Reshaping an antibody against ribonuclease 3

The surface this antibody Fv covers lies on the RNase III domain of Xylella fastidiosa ribonuclease 3. It is a largely hydrophobic stretch of helices, bordered by charged residues and a short loop. All structures here are computed, and every verdict on binding is a prediction drawn from a modeled interface, not a measurement.

Target: ASDYQQRIGYVFTDPSLLLQALRHRSAGTPHNERLEFLGDSVVNLLIAEALFQRWPRADEGALTRARSELVRETSLASIARTMQLGEQLILGPGELKSGGHRRDSILADAVEAVIAAIYLDAD

Starting antibody: VH: EVQLVQSGAEVKKPGASVKVSCKASGYTSGFYSMHWVRQAPGQGLEWIGGIITESGDTIYRRKFQGRVTMTADTSTSTVYMELSSLRSEDTAVYYCARYEIPSPAYWGQGTLVTVSS VL: DVQVTQSPSSLSASVGDRVTITCRSSQSVTLQFLYNFFSWYLHKPGKAPQLLIYEASKRASGVPDRFSGSGSGTDFTLTISSLQPEDFATYYCMQDYKFPITFGQGTKVEIK

Computed backbone of the complex, before any changes:
């Protein structure tokens, strides 16, 4: 747990936020779906701001296409794999048996949930 | 795999302009921009600017603003960099690079531009 | 602009040596844990620059295991675990968190 906080570069004041972010609904409550909802917006904001600053005169269409590449499921799942997030997930037995810890959708959702957890903890 | 092929070497006099081309071939997908980087003799790599080929939007490093123009022809998958008011200090190898966030992964072979009187 | 300071400017090493090159950016080039906008290139005279490491730590396709990258925020390291004769080159780090894209000044690696 503390090793993993160093890998994500943030040490939680309230560690229960990180635990919630790592819990898939298959493993009971509190699960990460509300954090995922919030995290989707936070990830989009961070990426949009970075692109906005890089291309100050680029049209909105170009910025939107670039953002889509960086925030899509496969990109977020790749980030999760680099962070070894799959090994940290709390999954129900059936979901784990079916390979949920390697599934792009579950990994991408967890990235968003962790971002939301950081956002809430640092507020 | 994307390949970038640049136009041949150029010899120019001070005050002239040069236009270097960079043609992309091979599989292309997703969002990308094309960037130009140069290396003068004995010097490191220096970014000149970039262009979003589909929209034509450009960004130039401040020291080149007013002397550089980048354009794209999407029908031929070619981008161009034109540098005007050449000086001896502009002698360098000029590279194009395809930037696919988060890095420039594909580079052209380079074009030597020599500016001498 | 984001300044990138690279050290050393040159080094001499023998085949088999472990080589470490460092770069420091004047501001963070890391977007939380999502992206590190930091890369390493190998450059030989007469050749195009070759991407070695992207996202601070990911090896580009075809790059041997002896090359590794680490770091985040402002401090980044390229390590060559066992130097080979073909590794004689100049190495550049690069940030692309913000434009202008900026490079370190380069590290020339010479084989003793």
């Amino acid at each position: 747990a503390s090793d993993y906080q160093q890998r994500i570069g943030y040490v939680f004041t309230d560690p229960s936020l990180l635990l919630q972010a790592l819990r898939h609904r298959s493993a009971g409550t509190p699960h990460n779906e509300r954090l995922e909802f919030l995290g989707d917006s936070v990830v989009n904001l961070l990426i949009a701001e970075a692109l906005f600053q890089r291309w100050p005169r680029a049209d909105e269409g170009a910025l939107t296409r670039a953002r889509s590449e960086l925030v899509r499921e496969t990109s977020l799942a790749s980030i999760a794999r680099t962070m070894q997030l799959g090994e940290q997930l709390i999954l129900g037995p059936g979901e784990l048996k079916s390979g949920g810890h390697r599934r792009d959708s579950i990994l991408a959702d967890a990235v968003e949930a962790v971002i939301a957890a950081i956002y809430l903890d640092a507020d | 795999e994307v390949q970038l092929v640049q136009s041949g070497a150029e010899v120019k006099k001070p005050g002239a302009s040069v236009k270097v081309s960079c043609k992309a071939s091979g599989y292309t997908s997703g969002f990308y921009s094309m960037h130009w980087v140069r290396q003068a003799p004995g010097q490191g790599l220096e970014w000149i600017g970039g262009i979003i080929t589909e929209s034509g939007d450009t960004i130039y490093r401040r020291k080149f603003q007013g002397r550089v123009t980048m354009t794209a022809d999407t029908s031929t998958s070619t981008v161009y960099m034109e540098l005007s008011s050449l000086r001896s200090e502009d002698t360098a190898v000029y590279y194009c690079a395809r930037y696919e966030i988060p890095s420039p992964a594909y580079w052209g072979q380079g074009t030597l531009v020599t500016v001498s009187s | 602009d984001v300044q990138v300071t690279q050290s050393p400017s040159s080094l001499s090493a023998s085949v088999g040596d472990r080589v470490t090159i460092t770069c420091r950016s004047s501001q963070s080039v890391t977007l939380q844990f999502l992206y590190n906008f930091f890369s390493w290139y190998l450059h030989k005279p007469g050749k195009a620059p070759q991407l070695l490491i992207y996202e601070a730590s990911k090896r580009a396709s075809g790059v041997p295991d002896r090359f590794s990258g680490s770091g985040s925020g402002t401090d980044f390291t390229l390590t060559i675990s066992s130097l080979q004769p073909e590794d004689f080159a100049t190495y550049y780090c690069m940030q692309d968190y913000k434009f202008p894209i900026t490079f370190g000044q380069g590290t020339k690696v010479e084989i003793k």

Numbering is sequential along each chain, not by an antibody scheme. Antibody residues are marked heavy or light; all others are the target's. Each mutant is compared with the parent sequence, the best design so far.

The first mutant combines heavy I101→R, light Y35→R and light Y97→D, and scores far below the parent sequence. Heavy I101 and light Y35 originally meet at target L70, with the tyrosine also touching I47 and I79. The mutant cannot be placed reliably, but pushing charges against this nonpolar patch is a plausible cost.

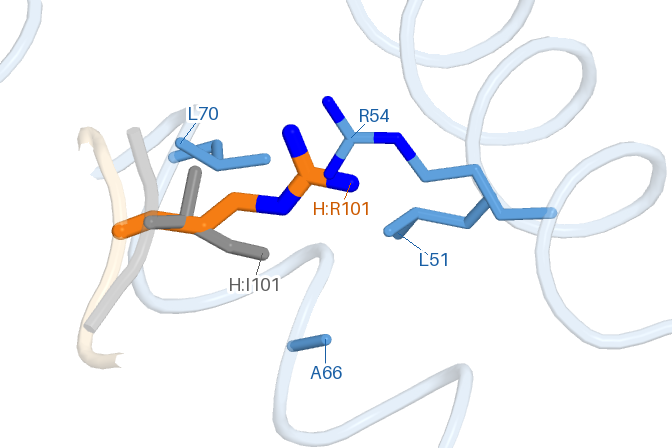
Heavy I101→R overlaid on the parent's pose near R54 and L70, with the old side chain gray, the new one orange and target residues blue. Dashes in these pictures mark polar contacts in a single prediction; a bond that most other predictions lack is treated as absent in the text.

Heavy Y99→W with light L31→I is expected to be a stronger binder, and both changes are kept. Light I31 retains L46 and I47 and adds A50. Heavy W99 gives up a hydrogen bond to R54, which gains a salt bridge with light D96. Either change could be responsible.

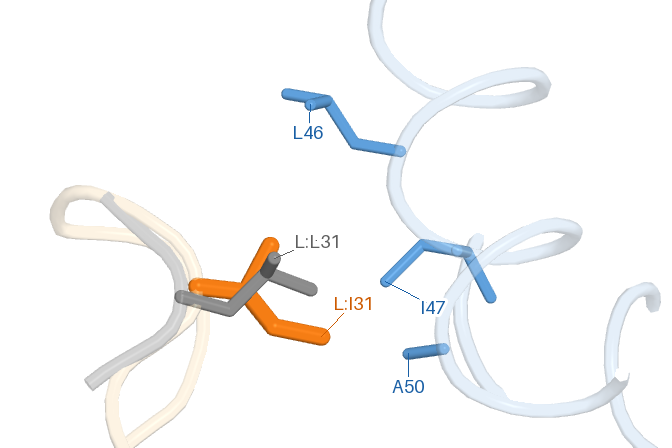
Light L31→I beside target L46, I47 and A50.

Light F37→W and light F99→W together score above the parent sequence and carry forward. Where light F37 only grazes R54, the tryptophan lies against A50, R54 and L70. Light W99 keeps R54 and W55 and adds a hydrogen bond between its backbone and that of R54. The larger rings probably fill this region better.

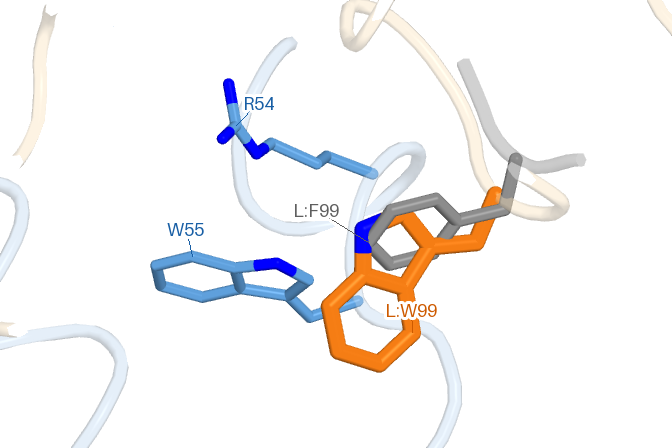
Light F99→W with target R54 and W55.

With heavy G30→K, light Y35→L and light W37→Q, the antibody is expected to be a much weaker binder. Light L35 touches only L46, losing the tyrosine's packing and its hydrogen bond to the L70 backbone. Light Q37 trades broad ring contact for a hydrogen bond to R54, and the antibody shifts. Heavy position 30 hardly meets the target either way, so the lost rings are the likelier cause.

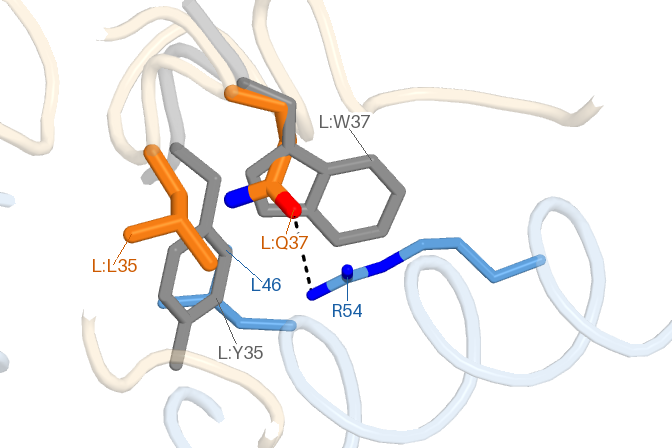
Light Y35→L and light W37→Q near target L46 and R54, with the parent overlaid on the new pose.

Heavy I101→E, light F33→Y and light L34→W score far below the parent sequence. There, light F33 nestles among I8, I79, M83, V111, V114, I115 and I118, with light L34 alongside. No dependable pose emerges, so extra polarity or bulk in this pocket, and a charge near L70, are only suspects.

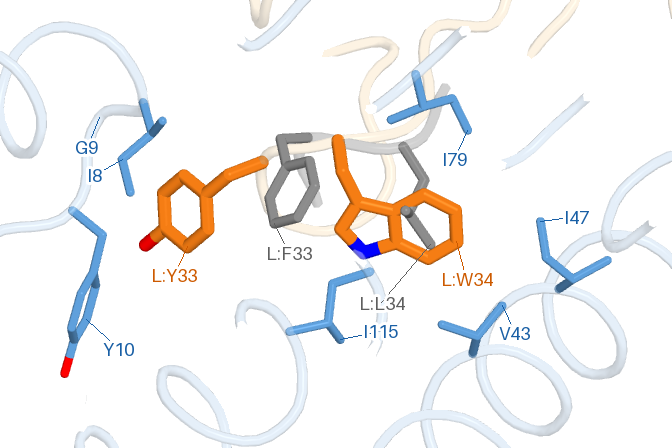
Light F33→Y and light L34→W among target I8, V43, I79 and I115.

On its own, light D96→T scores below the parent sequence. The backbone hydrogen bond to R54 survives, but the salt bridge disappears, suggesting that a negative charge is useful beside this arginine.

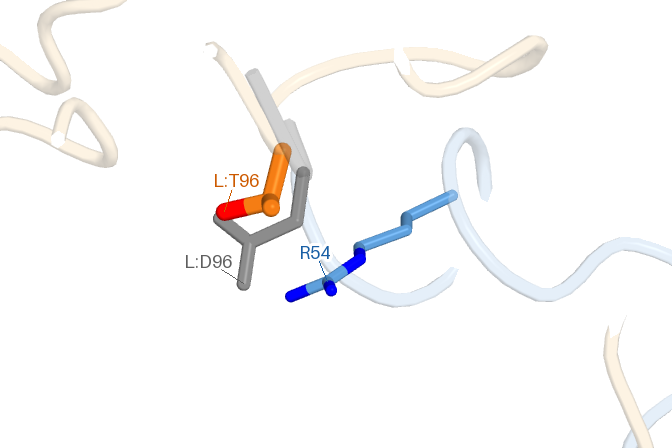
Light D96→T next to target R54.

Pairing light F33→I with light L34→V is expected to give a much weaker binder. Of the phenylalanine's partners, light I33 retains only I8 and I118, while light V34 exchanges V43 for V111. Both remain hydrophobic, so size and shape seem to matter too.

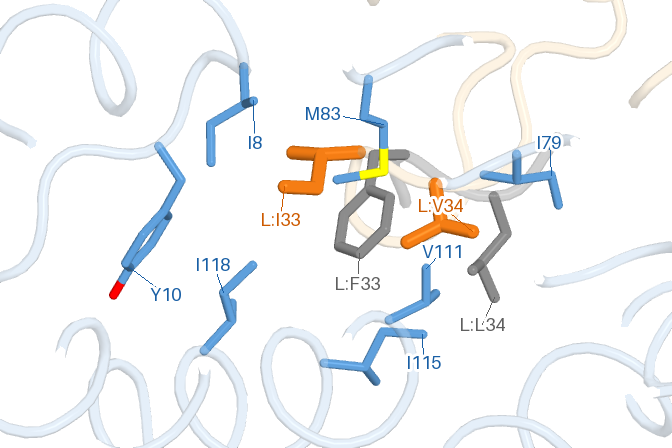
Light F33→I and light L34→V amid target I8, I79, V111, I115 and I118.

The mutant carrying heavy S55→K and heavy I101→Q scores far below the parent sequence. Heavy I101 rests against W55 and L70, whereas glutamine merely brushes L70. The lysine finds no lasting partner, and nearby heavy D57 loses its hold on A58 and D59. Either loss could contribute.

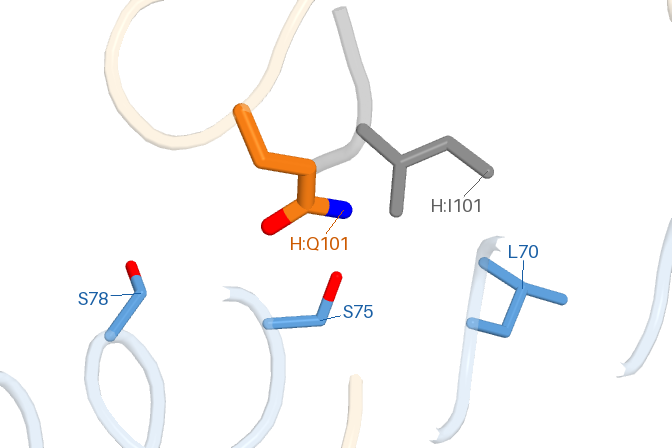
Heavy I101→Q near target L70, S75 and S78, with the parent overlaid on the new pose.

Heavy P102→V is expected to be a stronger binder and becomes the parent sequence. Proline makes no consistent contact, but valine reaches L70; heavy F31 also gains E69, and heavy I101 gains A66. This lone change earns the credit, probably by extending the nonpolar cover over L70.

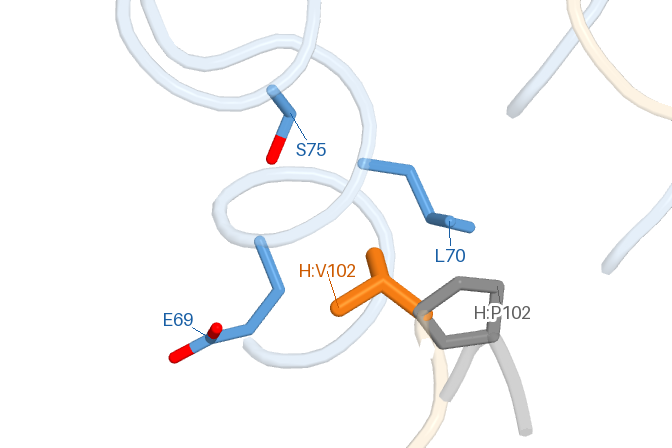
Heavy P102→V beside target E69, L70 and S75.

Next come heavy F31→V and light Y35→S, which score far below the parent sequence. Heavy V31 keeps much of the ring's neighborhood but loses A62. Light S35 has no stable contact, apparently too short to reach I47, L70 and I79 as tyrosine does.

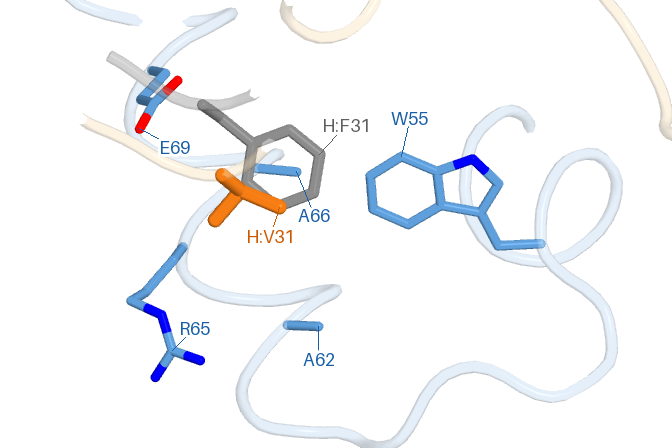
Heavy F31→V with target W55, A62, R65, A66 and E69.

Heavy E54→D, heavy W99→F and light K98→R score above the parent sequence, and all are adopted. Heavy D54 preserves the salt bridge to R65, and neither ring at heavy position 99 steadily touches the target. Light K98 only skims Q53 and R54, while arginine lies against both and hydrogen-bonds to Q53. That is the most visible gain, though no mutant isolates it.

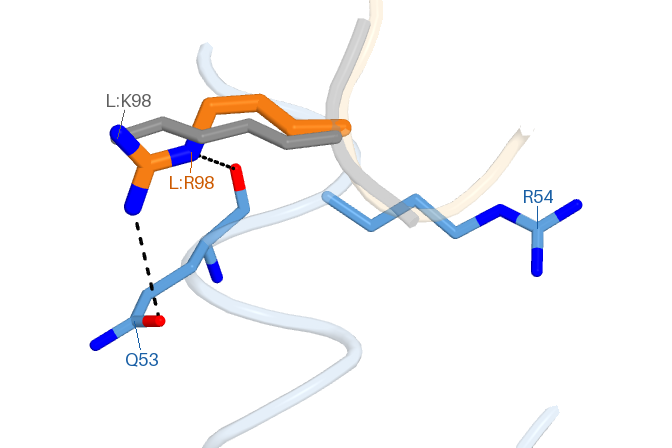
Light K98→R beside target Q53 and R54.

Combining heavy S55→R, heavy D57→S and light Y35→T is expected to make a much weaker binder. In the parent sequence, heavy D57 hydrogen-bonds to the D59 backbone and light Y35 to the L70 backbone. Losing these anchors may explain the result, but the mutant's placement is too uncertain to tell.

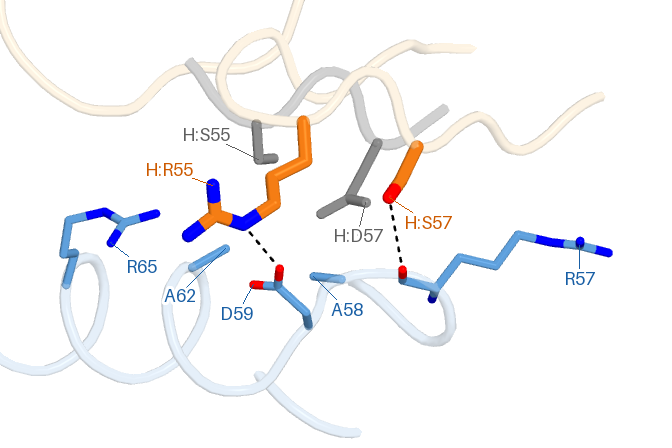
Heavy D57→S and heavy S55→R near target A58, D59, A62 and R65.

Heavy S29→G plus light L34→S scores far below the parent sequence. Heavy S29 has no regular partner, while light L34 touches V43, I79 and I115. No trustworthy pose results. A small polar serine plausibly suits that hydrophobic site poorly, though glycine could also loosen the heavy loop.

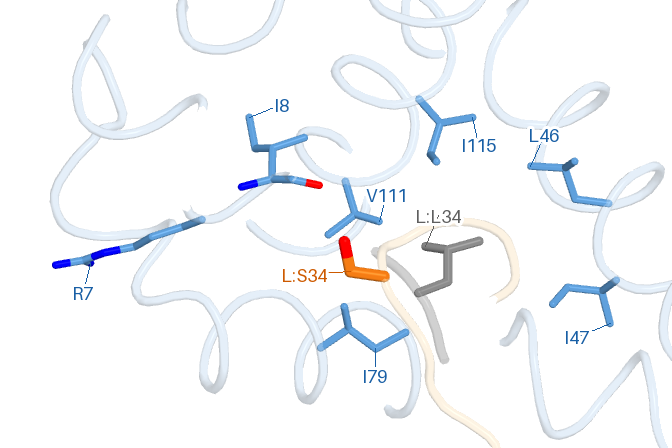
Light L34→S overlaid on the parent's pose near target I47, I79 and I115.

A mutant with heavy F31→E, light W37→A and light W99→D is expected to be a far weaker binder. It removes rings that between them cover R54, W55, L70 and their neighbors. Its own contacts cannot be assigned with confidence, but two acids and a methyl group seem poor substitutes for that surface.

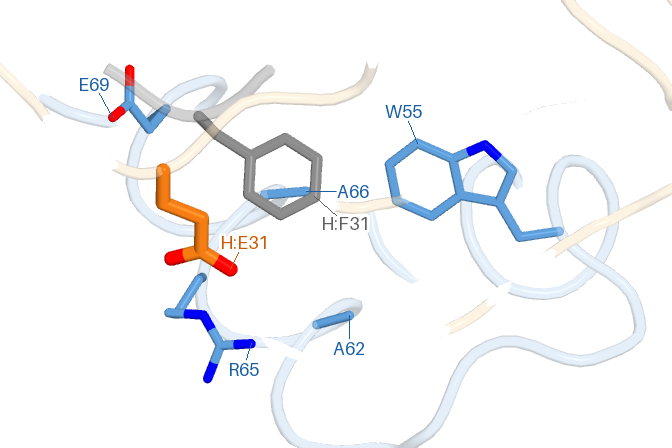
Heavy F31→E overlaid on the parent's pose near target W55, R65 and E69.

Light Q32→Y with light Y97→W scores about level with the parent sequence, which stays unchanged. Light Y32 keeps I115 and adds L46 and I118, and light W97 settles against A50, which the old tyrosine only grazes. The contacts do not explain why this extra packing brings no gain.

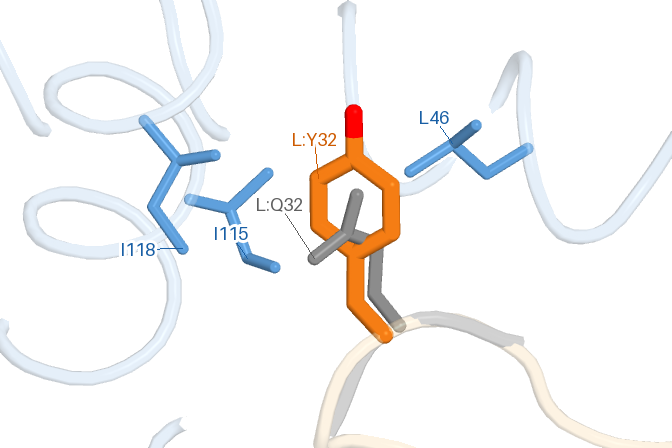
Light Q32→Y beside target L46, I115 and I118.

The best design overall carries heavy E54→D, heavy Y99→F, heavy P102→V, light L31→I, light F37→W, light K98→R and light F99→W. It scores far above the starting antibody, and its interface is confidently predicted.

Final antibody: VH: EVQLVQSGAEVKKPGASVKVSCKASGYTSGFYSMHWVRQAPGQGLEWIGGIITDSGDTIYRRKFQGRVTMTADTSTSTVYMELSSLRSEDTAVYYCARFEIVSPAYWGQGTLVTVSS VL: DVQVTQSPSSLSASVGDRVTITCRSSQSVTIQFLYNWFSWYLHKPGKAPQLLIYEASKRASGVPDRFSGSGSGTDFTLTISSLQPEDFATYYCMQDYRWPITFGQGTKVEIK

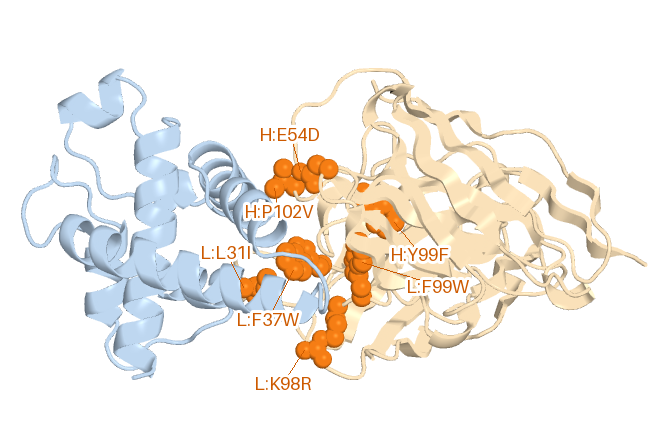
The whole final complex, with the target pale blue, the antibody pale orange and side chains that differ from the start as orange spheres.

The predictions favor a binder that fits this target's hydrophobic helices closely: light F33 and light L34 in the pocket around I79 and I115, light Y35 reaching the L70 backbone, and nonpolar heavy I101 and heavy V102 over L70. Around R54 and W55 they favor large rings, at heavy F31, light W37 and light W99. At the polar border they prefer an acid at light position 96 facing R54, and the best design also pairs light R98 with Q53, heavy D54 with R65 and heavy D57 with the D59 backbone.

They disfavor charged or polar residues at heavy position 101, replacing light Y35, resizing the pocket pair, and stripping away the large rings. Most of these lessons come from combined changes; only the valine at heavy position 102 and the aspartate at light position 96 rest on single ones.